Reshaping a minibinder against a Caldilineaceae sulfotransferase

The starting design is an 84-residue minibinder that lays its beta strands across a mostly helical patch of its target, a sulfotransferase from Caldilineaceae. Every structure and binding outcome here is predicted, and none is measured.

Target: MMTRYAIFGLPRTGSSLLGTILAGQPSSVYDMEMLHPRRWRGWHRLPYRFLRLYPHPYLNYRERTTRRQGGRLYGFKLFPQHVRSPRRVLLELDRQGWRILHVQRRNLFDQVLSVLVARHTGRFNSAHTDALPHLHFDAAVVEREMERRRKRIPQIDEMLRGIEHIDVVYEEDLSDRSRWDALLARIGADWGMSFAPAQTAYQKTWQRPYSEIVVNYAELRLQFEAPHP

Starting binder: MKVYKFKELNALAIEEEDALYIAIPKKKKLFVFVSPDVKKEEAIEKGKEIAEKLGKIEEIKYKKPKELNFVVIKIKLKKGKKFE

Binder L20, I22, I24, F31 and F33 cover a hydrophobic surface that includes target W43, L46, P47, F50, P57, Y58 and Y61. At its edge, binder E15 and E17 form salt bridges with target R64 and R68. Each step alters the incumbent, the best design so far, and changed positions always belong to the binder.

Q: What does N to P at position 69 do?

A: Predicted binding is about the same. This loop asparagine hydrogen-bonds to target Y30, D31 and R62, while proline only rests against R62, so those bonds seem dispensable. The incumbent stays.

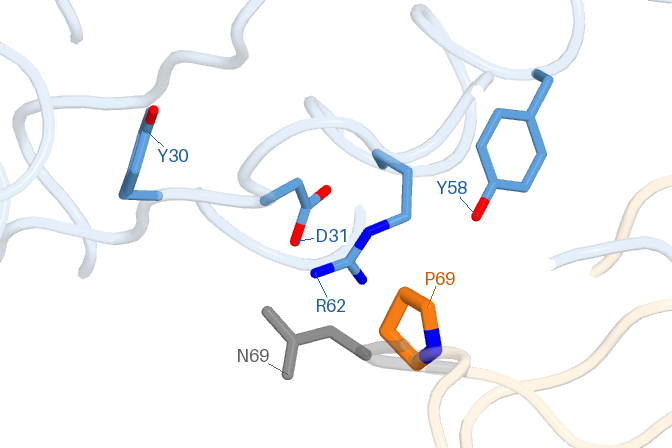
N to P at position 69 near target Y30, D31 and R62, with the old side chain gray, the new one orange and target residues blue. Each close-up shows one of several predicted models, with close polar atoms joined by dashes; the text follows the consensus of the predictions, so the two can differ.

Q: What about L to F at position 20 with F to R at position 33?

A: Computed binding goes far down, and the pair is dropped. L20 lies against target P57, Y58 and Y61, and F33 against W40, P47, Y58 and Y61. The variant cannot be placed reliably. Crowding at 20 or a buried charge at 33 could be responsible.

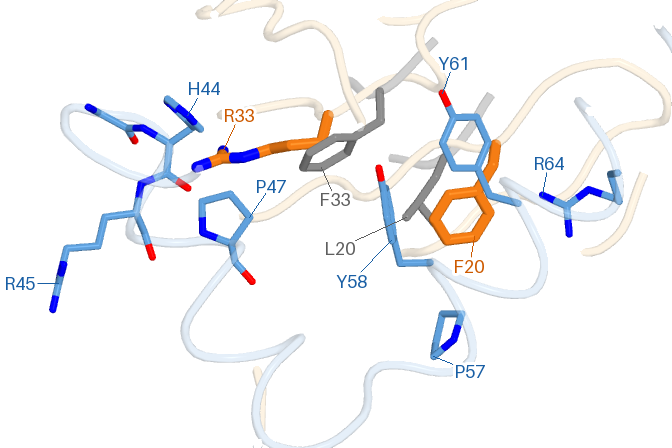
Changes at 20 and 33, overlaid on the earlier pose, near target P47, P57, Y58 and Y61.

Q: How do L to F at position 9 and F to M at position 70 fare?

A: Predicted affinity hardly moves, so neither is kept. F9 retains target F50 and trades L53 for R49. M70 retains target Y58 and trades W40 for Y61 and R62. Both loops appear to accept other hydrophobic shapes.

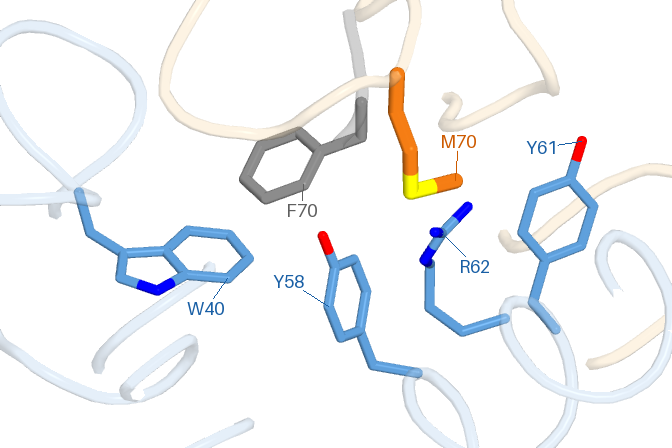
F to M at position 70 with target W40, Y58, Y61 and R62.

Q: And L to M at position 9 with A to G at position 11?

A: The variant ties in silico, leaving the incumbent in place. M9 shifts from target F50 and L53 to R49, and glycine gives up alanine's contact with F50. Neither original contact looks essential.

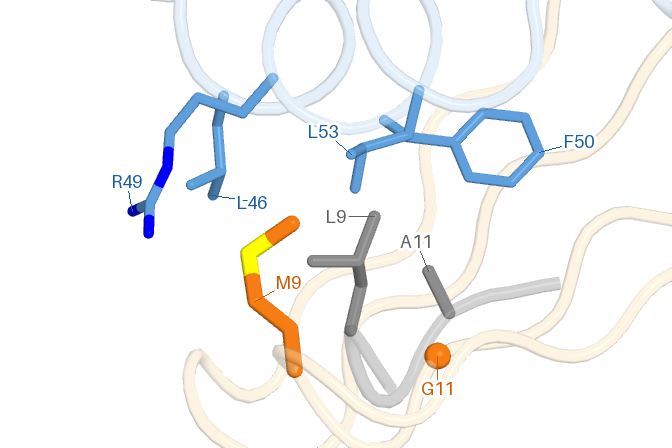
Changes at 9 and 11 with target R49, F50 and L53.

Q: What follows from K to R at position 63 and K to F at position 74?

A: The modelled interaction gets weaker, and both lysines stay. Their long chains flank target W43 from neighbouring strands. Bulkier ends may fit poorly there, but the variant's pose is too uncertain to tell.

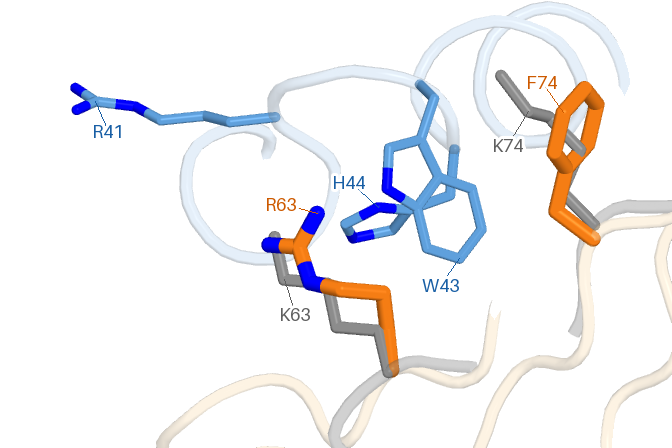
Changes at 63 and 74, overlaid on the earlier pose, near target R41, W43 and H44.

Q: What happens with E to D at position 17 and I to G at position 24?

A: The pair underperforms in silico and is discarded. E17 pairs with target R68, and I24 covers target L46 and F50. No dependable pose emerges. Aspartate has less reach, while glycine removes hydrophobic cover and may loosen the strand.

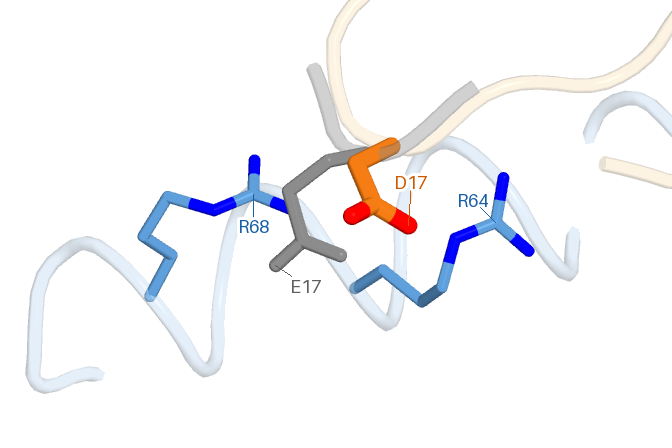
E to D at position 17 with target R64 and R68.

Q: Do E to G at position 67 and N to E at position 69 matter?

A: Computed binding holds level, and the incumbent stands. E67's backbone bond to target R39 disappears along with N69's hydrogen bonds. Neither replacement engages the target consistently, again suggesting that these bonds add little.

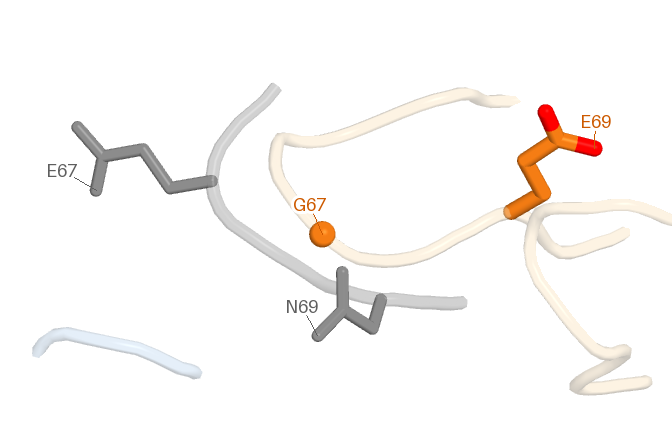
Changes at 67 and 69, with the old binder overlaid on the new pose.

Q: What comes of L to A at position 20 and I to F at position 24?

A: Predicted affinity is lower, so both are rejected. Alanine only grazes target P57 and Y61 and loses Y58, while F24 keeps target L46 but swaps F50 for P47. A gap left at 20 is a plausible cause, though the step does not isolate it.

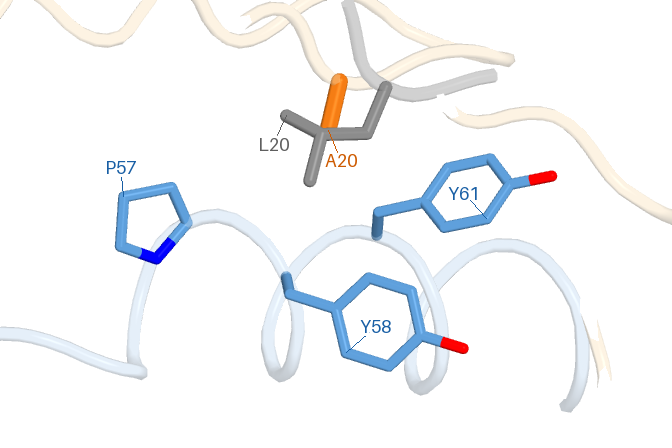
L to A at position 20 with target P57, Y58 and Y61.

Q: How about E to S at position 15 with E to Q at position 16?

A: The modelled interaction is essentially unchanged, and neither carries forward. Serine loses the bond to target N60 and replaces the R64 salt bridge with hydrogen bonds, perhaps enough to compensate. Q16 loses its backbone bond to R64.

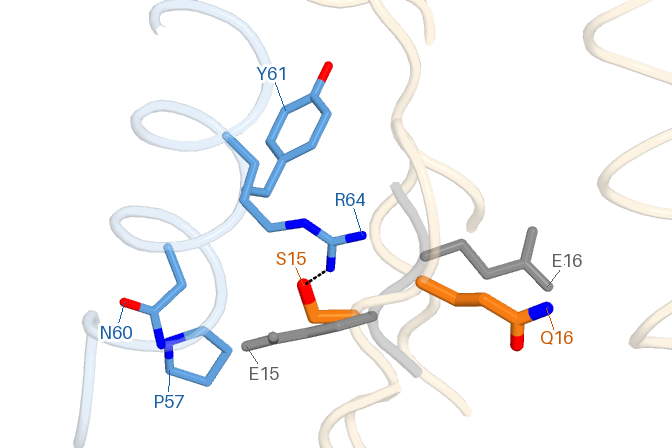
Changes at 15 and 16 with target N60 and R64.

Q: What do K to N at position 28 and K to I at position 29 bring?

A: Predicted binding is stronger, making this the incumbent. Position 28 stays clear of the target, and 29 only brushes target L46 before and after. Elsewhere, binder K61 meets target W43, and binder K63 bonds to the backbone of target R41. Shedding positive charge may suit this arginine-rich site, but the changed residues' contacts offer no explanation.

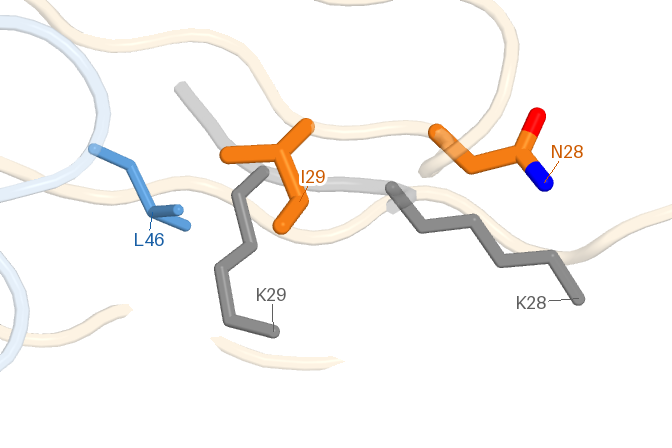
Changes at 28 and 29 with target L46.

Q: What is the effect of P to L at position 25?

A: Computed binding goes up sharply, and leucine is adopted. Neither residue makes lasting contact with the target, so the effect is probably indirect. Proline lacks a backbone NH, and replacing it may regularize the strand carrying binder L20, I22 and I24. Binder A13 now reaches target F50, and binder F33 reaches target W43.

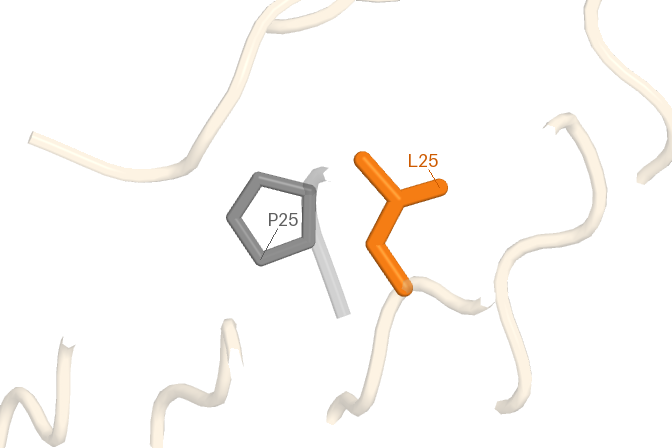
P to L at position 25, with the old binder overlaid on the new pose.

Q: What about E to L at position 16 and E to K at position 17?

A: Predicted affinity is similar, so the incumbent remains. Both positions keep their backbone bonds to target R64, although 17 loses one to R68. Binding through the backbone may explain why even a charge reversal is tolerated.

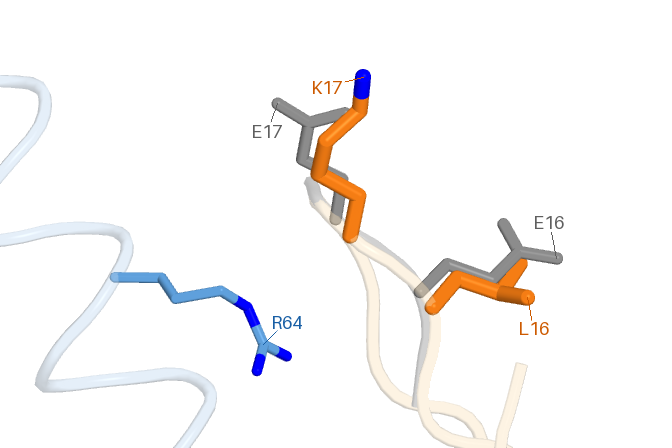
Changes at 16 and 17 with target R64.

Q: How do I to L at position 22 and F to R at position 31 fare?

A: Predicted binding is weaker, and neither is retained. L22 keeps target F50 but loses L51, while R31 keeps target W43 but loses L46. The poorer fit at 22 or a charge on this hydrophobic surface could account for it.

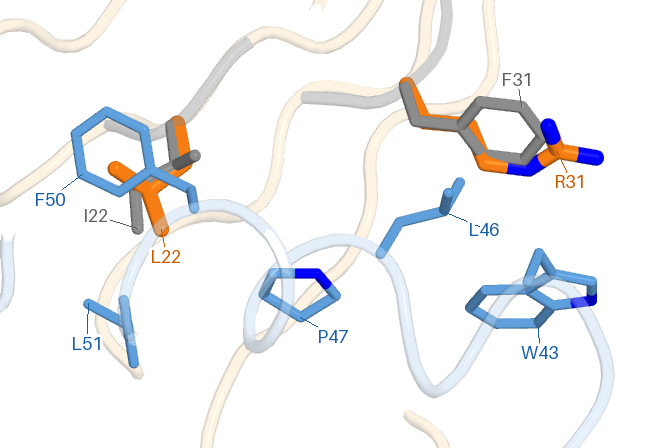
Changes at 22 and 31 with target W43, L46, F50 and L51.

Q: And E to Q at position 16 with D to E at position 18?

A: Computed binding stays about where it is, as does the incumbent. Q16 loses the backbone bond to target R64, while the longer E18 preserves the salt bridge to target R68. This edge seems forgiving.

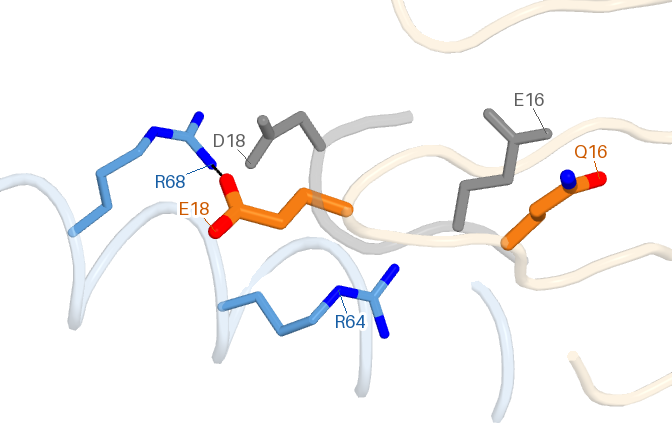
Changes at 16 and 18 with target R64 and R68.

Q: What results from F to D at position 6 and D to N at position 18?

A: The pair outperforms in silico and becomes the incumbent. Position 6 leaves target F50 to hydrogen-bond with Y54, whose hydroxyl suits a carboxylate. N18 exchanges the salt bridge with target R68 for a hydrogen bond and close packing. Either change could supply the gain.

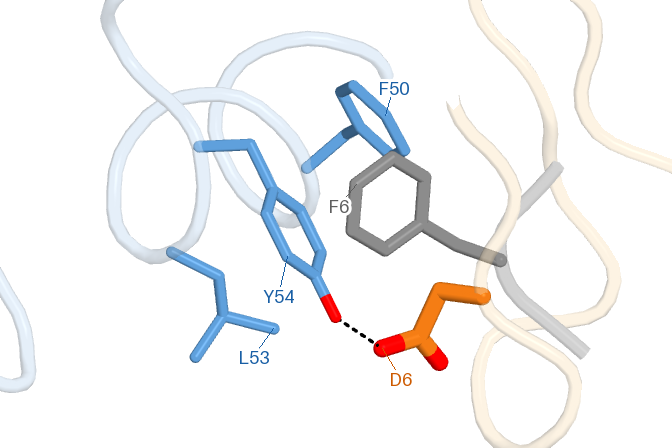
F to D at position 6 with target F50, L53 and Y54.

Q: What do L to G at position 20 and K to N at position 74 do?

A: The modelled interaction gets much weaker, and both are discarded. Glycine abandons target P57, Y58 and Y61, and N74 leaves target W43. Binder D6's hydrogen bond and binder E15's salt bridge also vanish. Lost hydrophobic packing probably unsettles the wider interface.

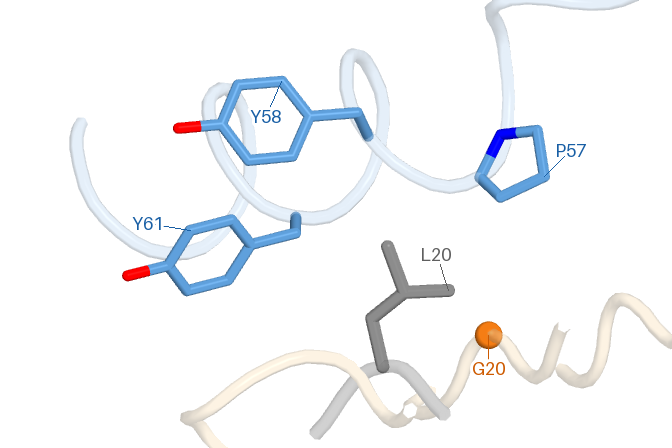
L to G at position 20 with target P57, Y58 and Y61.

Q: What about S to V at position 35 with V to Y at position 72?

A: Predicted binding is comparable, so neither is adopted. Valine rests on target Y61 as serine does. Y72 keeps the contact with target W43 and adds a hydrogen bond, possibly offset by binder A13 and E15 losing target P57.

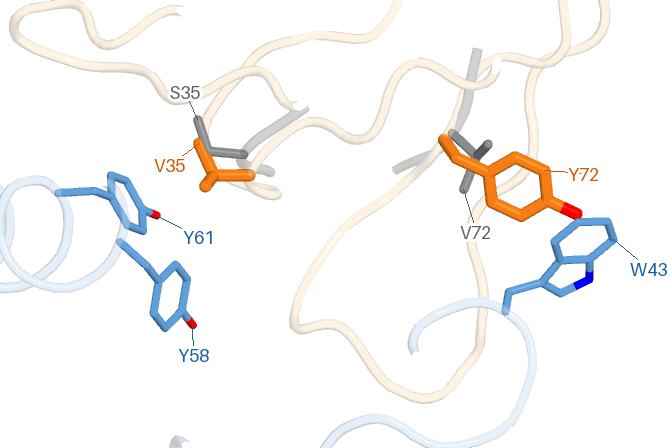
Changes at 35 and 72 with target W43, Y58 and Y61.

Q: How do L to F at position 12 and F to A at position 31 turn out?

A: Predicted affinity is higher, and both are kept. Position 12 only skims target F50 either way, while A31 keeps target W43 and gives up L46. Binder K66 gains a backbone bond to target H44. A smaller residue at 31 may let the sheet settle, though the contacts do not single out a cause.

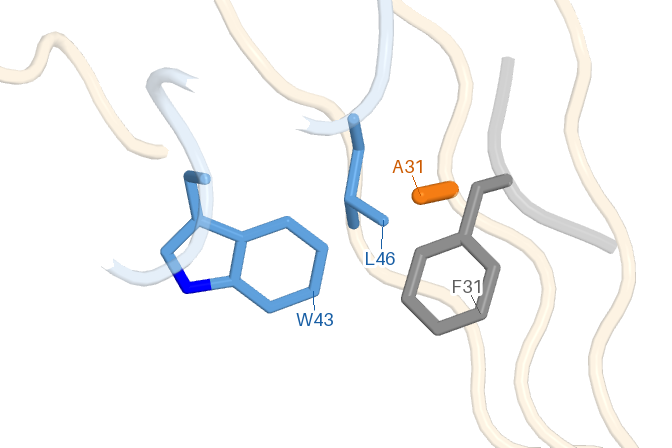
F to A at position 31 with target W43 and L46.

This last incumbent is the best design overall, with a confidently modelled interface and far stronger predicted binding than the start. It carries D6, F12, N18, L25, N28, I29 and A31.

Final binder: MKVYKDKELNAFAIEEENALYIAILKKNILAVFVSPDVKKEEAIEKGKEIAEKLGKIEEIKYKKPKELNFVVIKIKLKKGKKFE

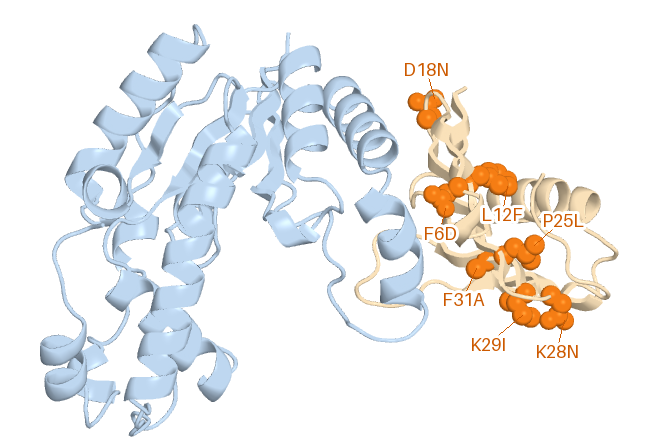
The final complex, with the target pale blue, the binder pale orange and changed side chains as orange spheres.

The predictions favor a hydrophobic sheet face: binder L20 against target P57, Y58 and Y61, I22 against F50 and L51, I24 against L46, and F33 against W43, L46 and P47. Target W43 is well served by alanine at 31 and lysine at 74. At the rim, they favor polar partners, with binder D6 at target Y54, E15 at R64 and N18 at R68, though positions 15 to 18 accept alternatives. The clearest single gain comes from leucine replacing proline at 25, off the contact surface.

The predictions disfavor variants that resize L20, replace I24 or K74, or put arginine at 31 or 33, although each was tested alongside another change. Swaps at loop positions 9, 67, 69 and 70 make little computed difference.